Client: The target is a bacterial DUF952 domain-containing protein: MLIYKILRRPEWDALCAAGETAGAPVDLADGFIHFSTAAQVVETAAKHFATESDLVLVAVAIEPLGADLKWEVSRGGALFPHLYRRLRRADVVWDTALPLGLCGHIFPEALL

The starting binder is a nanobody, numbered sequentially along its chain: EVQLVESGGGLVQPGGSLTLSCAASGFTFTEYIDAWYRQAPGKKRELVAGIFDEANITYMDSVKGRFTISRDNAKNSVYLQMNSLRAEDTAVYYCARQEMSVNSSGPFLHWGQGTLVTVSS

The two are predicted to dock like this:
Amino acid sequence: MLIYKILRRPEWDALCAAGETAGAPVDLADGFIHFSTAAQVVETAAKHFATESDLVLVAVAIEPLGADLKWEVSRGGALFPHLYRRLRRADVVWDTALPLGLCGHIFPEALL
Amino acid sequence: EVQLVESGGGLVQPGGSLTLSCAASGFTFTEYIDAWYRQAPGKKRELVAGIFDEANITYMDSVKGRFTISRDNAKNSVYLQMNSLRAEDTAVYYCARQEMSVNSSGPFLHWGQGTLVTVSS
């Protein structure tokens, strides 16, 4: 099962250069890396990235994350996946551009 | 026409036990989290326990070691075993099913009607 992180281009580049990241500024402030499920990520983009371009959609499998992944209540009372360690480049299953279109960001068809 | 129907609520003395059940029907997706939430009068609804699978179970801190969530896929049912009940556990308990994949135009978080648990001497 895949979970998703939206990164700004500089954040993705930093992950690739260093091989790992403690996350975006909000992740550092909260002490864990915020992820979304396929059902959640479109709303995540709309609420937190509404006018931003040059985003990267990063897919990570949950199974190798083990006990470092926790499901915690957030937006709308729903459970969201939170990673309590640094994200490694090797954890990434795939990445793709997440372009901003006229009616929000354009997600890969397989996700939709 | 998905449904979640809770049962098993009632009046119980402090220190007692109660088992809540949730029967699910009409769901066609195969990846979901089943959860129990509760809401006491004048308070926000809060997560009690959630289960994706046996390796991915979560509990709120105040119920750890006292409550157990389980799922019987053959019966399409979710259970909450509540032990060592306290007055502060008094609430309406809701079964919820959270869809993990985008596959509908409806909400991805589905709720039952609730069952009242009262812990009082």

Where do they meet?

Consultant: Target strand residues Trp71, Val73, Ala78 and Leu79 form a nonpolar patch that meets binder Ile33, Leu47 and Gln98. The binder's CDR3 loop also covers target Met1, Thr37 and the helix at Ala38 and Ala39. All structures and outcomes here are computed predictions, not measurements.

Client: The first step swaps binder isoleucine 33 to valine, threonine 58 to serine, methionine 100 to phenylalanine and serine 101 to aspartate. What happens?

Consultant: Predicted affinity falls sharply against the parent, the best design so far. Ile33 and Met100 both lie against target Trp71 in the parent, but the variant has no reliable placement, so the cause is unclear.

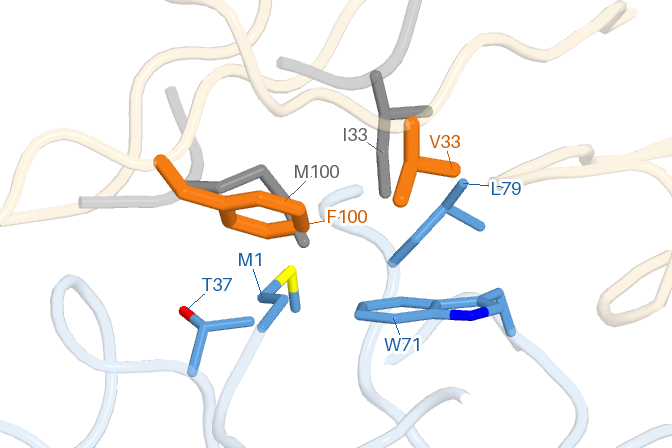
Methionine 100 to phenylalanine and isoleucine 33 to valine, old side chains gray and new orange, with target Met1, Thr37, Trp71 and Leu79 blue. In every panel, a dashed line is a polar contact in that particular model; the text follows the consensus of the predictions, so the two can differ.

Client: Glutamate 99 to asparagine?

Consultant: Predicted affinity falls. Glu99 only grazes target Ala39, and the variant's placement is uncertain, so contacts don't explain it.

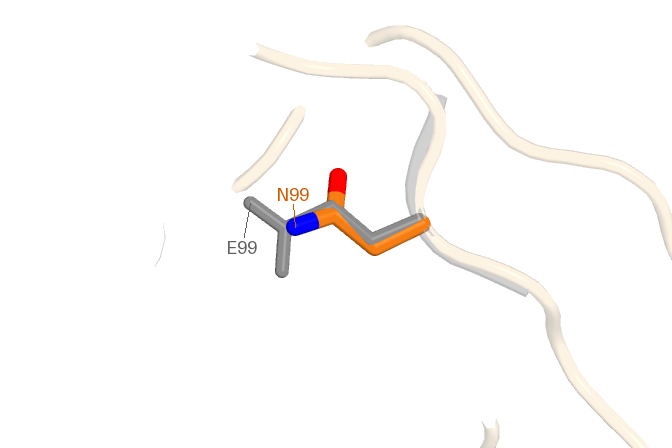
Glutamate 99 to asparagine in the binder.

Client: Phenylalanine 52, glutamine 98 and methionine 100 each to isoleucine, with serine 101 to tyrosine?

Consultant: That is a far poorer predicted binder, with no dependable pose. Isoleucine cannot reproduce Gln98's hydrogen bond to the target's Leu79 backbone, one possible cost among several.

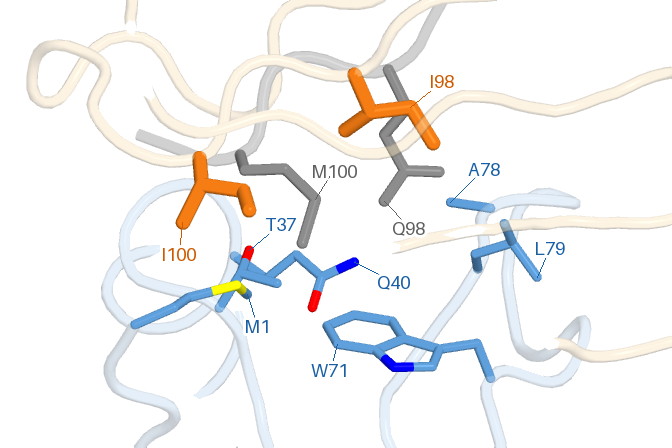
Methionine 100 and glutamine 98 to isoleucine, near target Met1, Trp71 and Leu79.

Client: Methionine 100 to leucine and asparagine 103 to aspartate?

Consultant: Predicted affinity rises, making this the parent. Leu100 keeps methionine's contacts with target Met1, Thr37, Ala39 and Trp71, and its backbone adds hydrogen bonds to target Thr37 and Ala38. Position 103 has no lasting contact either way, so leucine may seat the loop better, though it isn't tested separately.

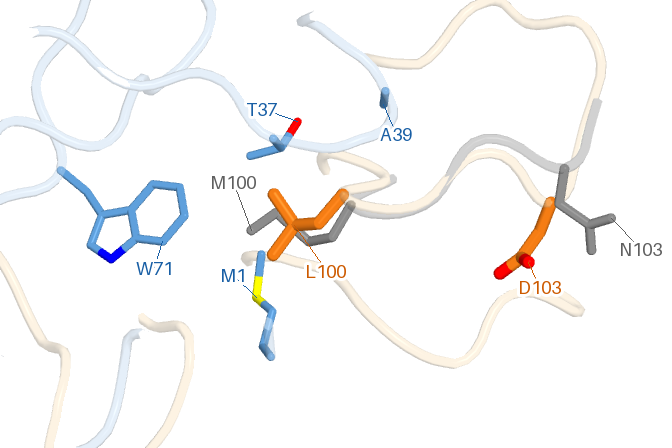
Methionine 100 to leucine and asparagine 103 to aspartate, with target Met1, Thr37 and Trp71.

Client: And glutamate 99 to asparagine on this parent?

Consultant: Predicted affinity falls again. Either residue merely brushes target Ala39, but Leu100 loses its backbone bond there and binder Leu109 leaves target Ala78. The acid may help shape the loop.

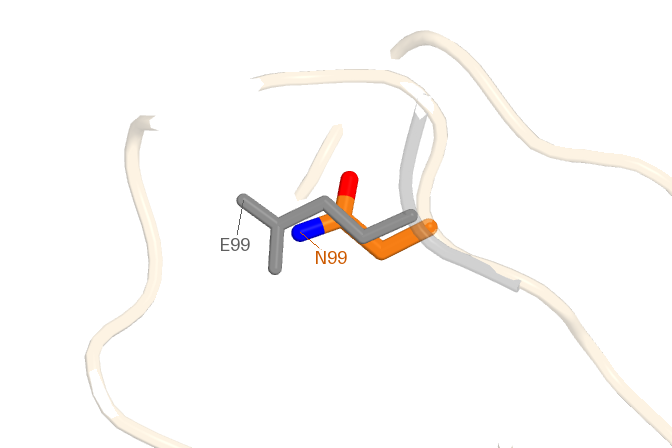
Glutamate 99 to asparagine in the binder.

Client: Phenylalanine 52 to valine, glutamate 99 to aspartate, aspartate 103 to proline and phenylalanine 108 to aspartate?

Consultant: This is a better predicted binder and the new parent. Position 52 trades target Met1 and Ile62 for Trp71, which binder Asn56 now touches and hydrogen-bonds. Pro103 gains nonpolar contact with target Val42 and Leu112 and may stiffen the loop. Asp99 stays peripheral, while binder positions 102 and 108 loosen against the helix. No swap earns the credit alone.

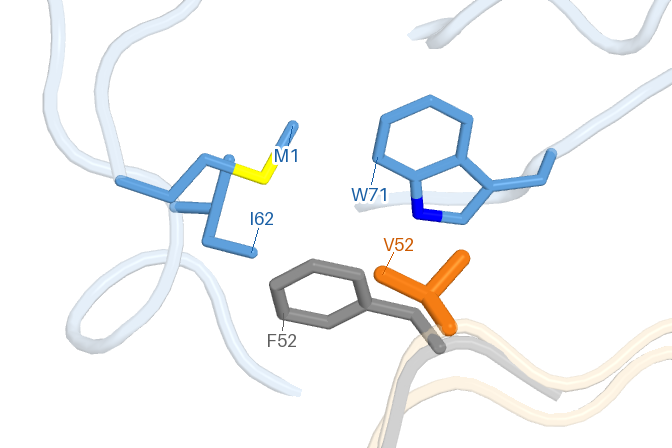
Phenylalanine 52 to valine, near target Met1, Ile62 and Trp71.

Client: Asparagine 56 to tyrosine, glutamine 98 to leucine, serine 101 to threonine and proline 103 to glycine?

Consultant: Predicted affinity falls steeply, and no trustworthy pose emerges. The swaps replace the partners of target Trp71, Leu79 and Val42 together, so blame can't be divided.

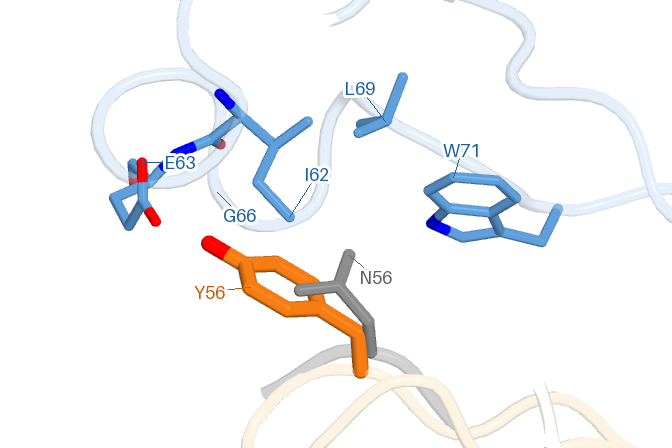
Asparagine 56 to tyrosine, overlaid on the parent's pose near target Ile62, Leu69 and Trp71.

Client: Valine 52 to isoleucine?

Consultant: It makes a poorer predicted binder. Ile52 still meets target Trp71, but binder Asn56 loses its packing and hydrogen bond there. The extra carbon may crowd that neighbor.

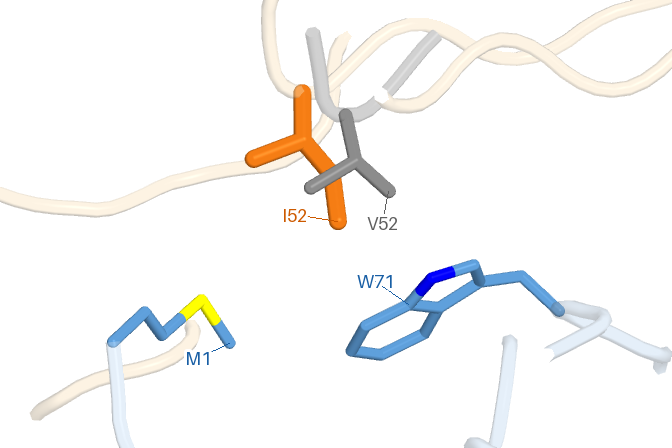
Valine 52 to isoleucine, beside target Met1 and Trp71.

Client: Glutamine 98 to methionine, leucine 100 to histidine, serine 101 to asparagine and aspartate 108 to glutamate?

Consultant: Predicted affinity holds about level, and the parent stays. Met98 lacks glutamine's hydrogen bond but still covers target Ala78 and Leu79. His100 leaves target Trp71 yet keeps the backbone bonds, and binder Pro103 gains target Leu111. Gains and losses may cancel.

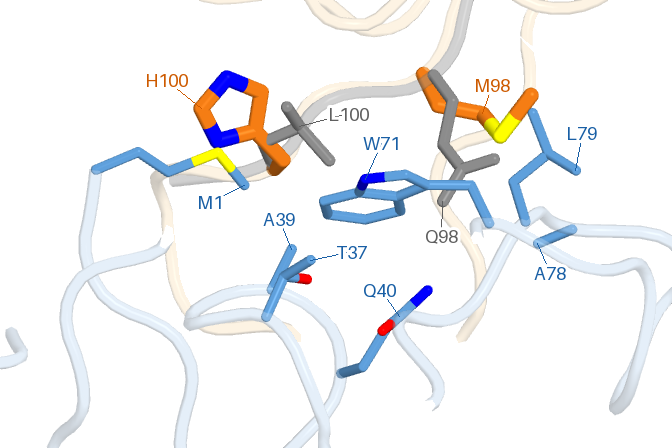
Leucine 100 to histidine and glutamine 98 to methionine, near target Thr37, Trp71 and Leu79.

Client: Threonine 58 to glutamine, glutamine 98 to glutamate, valine 102 to arginine and proline 103 to leucine?

Consultant: Predicted affinity falls. Gln58 bonds to the target's Trp71 backbone and Leu103 reaches more nonpolar surface. However, Glu98 abandons target Ala78 and Leu79 for Gln40, and binder Leu100 loses its backbone bonds, which probably matters more.

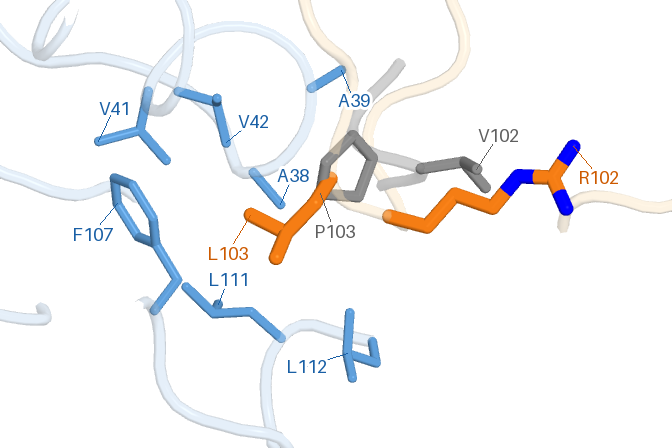
Proline 103 to leucine and valine 102 to arginine, near target Ala38, Val42 and Leu111.

Client: Isoleucine 33 to leucine, valine 52 to isoleucine, glutamine 98 to glycine and proline 103 to asparagine?

Consultant: The result is a much poorer predicted binder that can't be placed reliably. Plausibly, glycine leaves target Leu79 less covered, and polar asparagine suits target Val42 and Leu112 less than proline does.

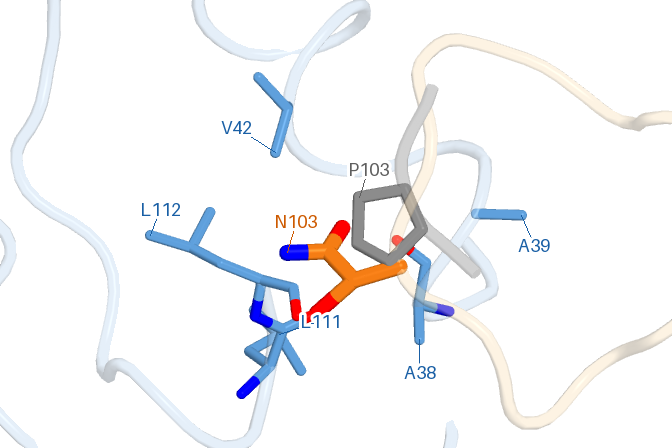
Proline 103 to asparagine, near target Val42, Leu111 and Leu112.

Client: Glutamate 31 to glutamine, glutamine 98 to leucine, leucine 100 to serine and leucine 109 to phenylalanine?

Consultant: Predicted affinity falls a long way, with the pose unresolved. Positions 31 and 109 hardly reach the target in the parent, so losing Gln98's hydrogen bond and Leu100's nonpolar bulk seems the likelier cause.

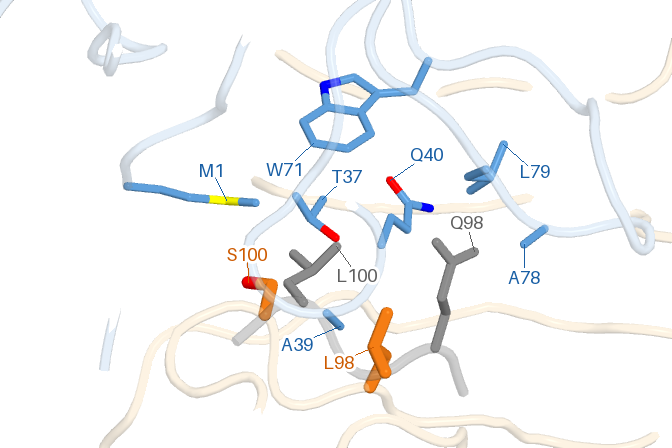
Leucine 100 to serine and glutamine 98 to leucine, near target Met1, Trp71 and Leu79.

Client: Threonine 58 to asparagine, aspartate 99 to glycine, valine 102 to isoleucine and proline 103 to leucine?

Consultant: Predicted affinity falls heavily. Asn58 engages target Trp71 and Ile102 gains target Ala38, Leu111 and Leu112, but binder positions 56 and 103 lose their hold. Glycine may also slacken the loop.

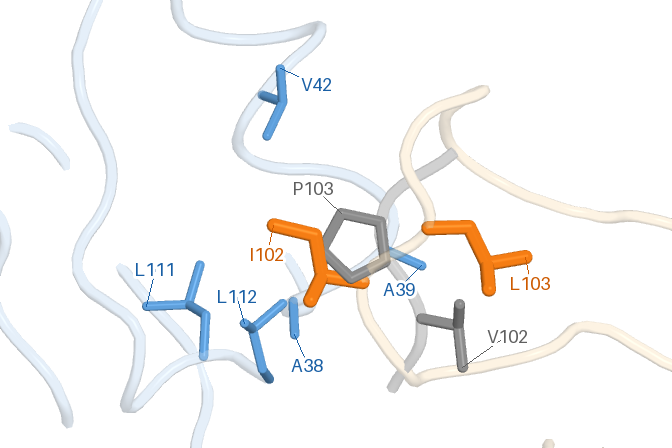
Valine 102 to isoleucine and proline 103 to leucine, near target Ala38, Val42 and Leu112.

Client: Glutamine 98 to valine?

Consultant: That alone gives a far poorer predicted binder. There is no credible pose to inspect, but short, branched valine probably can't span target Ala78 and Leu79, and its side chain can't hydrogen-bond.

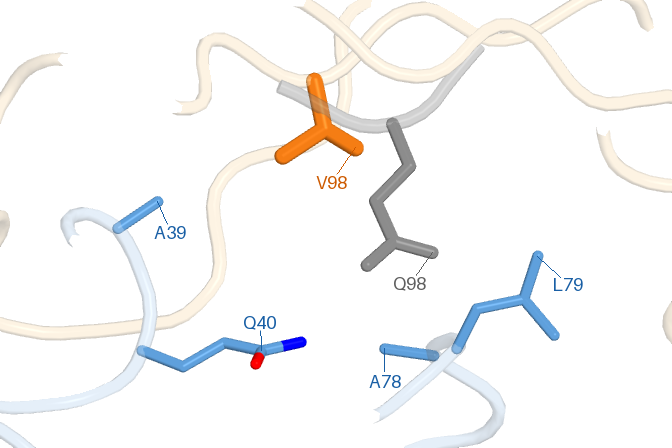
Glutamine 98 to valine, near target Gln40, Ala78 and Leu79.

Client: Isoleucine 33 to threonine and aspartate 108 to glutamate?

Consultant: Predicted affinity falls sharply. Smaller, polar Thr33 loses target Trp71 and scarcely reaches Leu79. Glu108 bonds to target Gln40 but approaches the like charge of target Glu43. Either swap could contribute, though Glu108 also appears in the earlier level step.

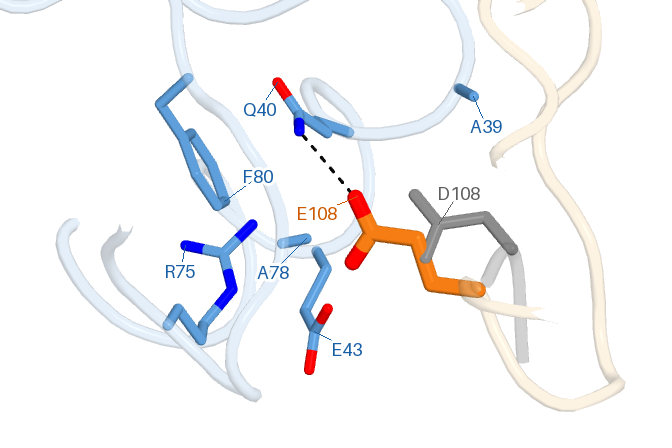
Aspartate 108 to glutamate, near target Gln40, Glu43 and Ala78.

Client: Isoleucine 33 to leucine?

Consultant: Predicted affinity is essentially unchanged, so the parent stays. Leucine covers target Trp71 and Leu79 too, suggesting that nonpolar bulk matters more here than branching.

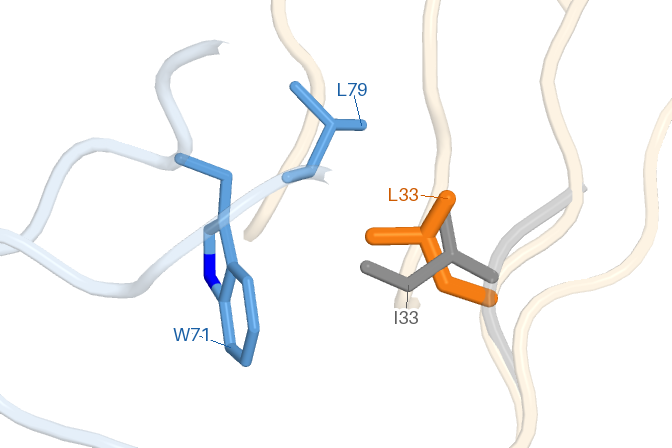
Isoleucine 33 to leucine, beside target Trp71 and Leu79.

Client: Leucine 100 to valine?

Consultant: Predicted affinity rises, and this becomes the parent. Val100 keeps target Met1, Thr37 and the Ala38 backbone bond, while giving up target Trp71 and the Ala39 bond. Those contacts don't explain the gain, though a compact side chain may fit more easily.

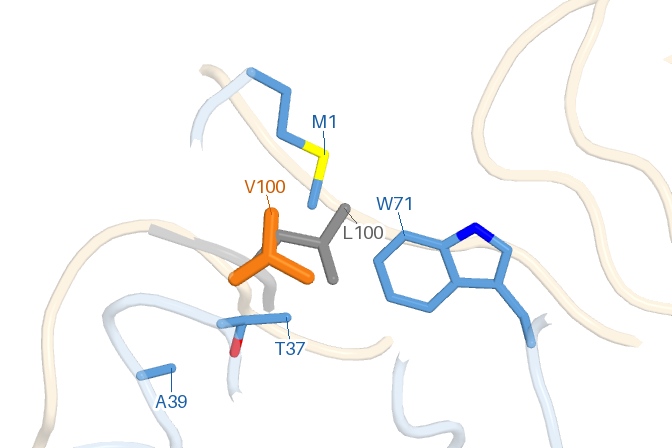
Leucine 100 to valine, near target Met1, Thr37, Ala39 and Trp71.

Client: Valine 52 to isoleucine, asparagine 56 to phenylalanine, threonine 58 to glutamine and valine 100 to leucine?

Consultant: It is a poorer predicted binder. Phe56 adds target Leu69, and Gln58 and Leu100 gain contact with target Trp71. But Asn56's hydrogen bond disappears and binder Leu47 leaves target Val73. Ile52 and Leu100 each trail valine in single comparisons, so both may contribute.

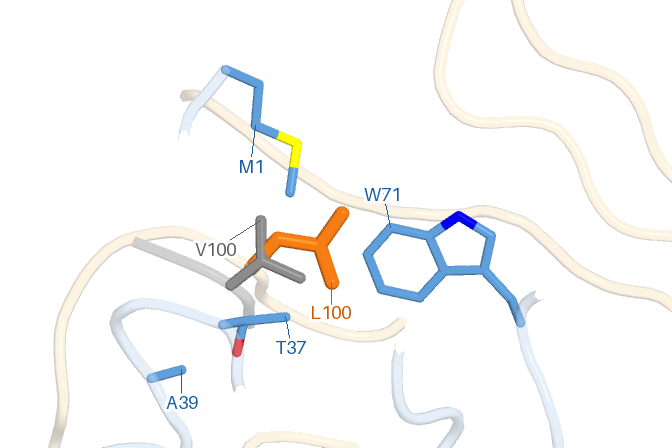
Valine 100 to leucine, near target Met1, Thr37, Ala39 and Trp71.

Client: Which design ranks best overall?

Consultant: The one carrying Val52, Asp99, Val100, Pro103 and Asp108, a far better predicted binder than the start, with a confidently modelled interface: EVQLVESGGGLVQPGGSLTLSCAASGFTFTEYIDAWYRQAPGKKRELVAGIVDEANITYMDSVKGRFTISRDNAKNSVYLQMNSLRAEDTAVYYCARQDVSVPSSGPDLHWGQGTLVTVSS

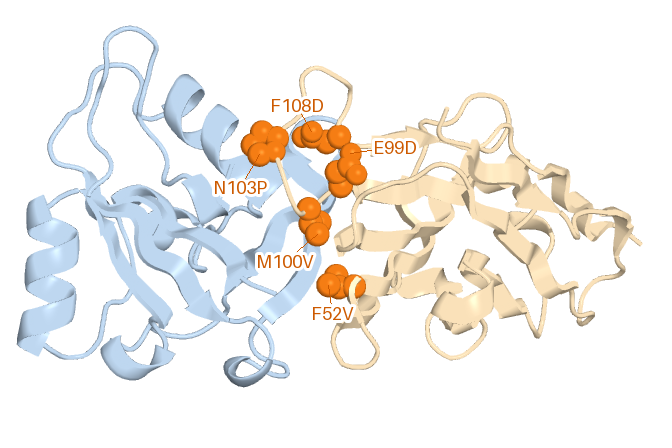
The final complex, target pale blue and binder pale orange, with side chains that differ from the start as orange spheres.

Client: So what does this target want from a binder?

Consultant: The predictions favor nonpolar cover for target Trp71, Val73 and Leu79, from isoleucine or leucine at binder position 33, a small valine at 52 and the framework's Leu47. Hydrogen bonds surround that patch, from binder Asn56 to target Trp71 and from binder Tyr37 and Gln98 to the target backbone. Position 98 seems to need a long, uncharged side chain, with methionine tolerated in one combination.

Along the helix, they favor compact valine at binder position 100 with its backbone bonded to target Ala38, proline at 103 against target Val42, and probably an acid at 99. They disfavor shortening Gln98 or enlarging Val52 and, less certainly, making position 33 polar. Binder Asp108 sits near target Glu43, so that charge is a possible liability. Above all, avoid buying new contacts at the edges by loosening these central ones.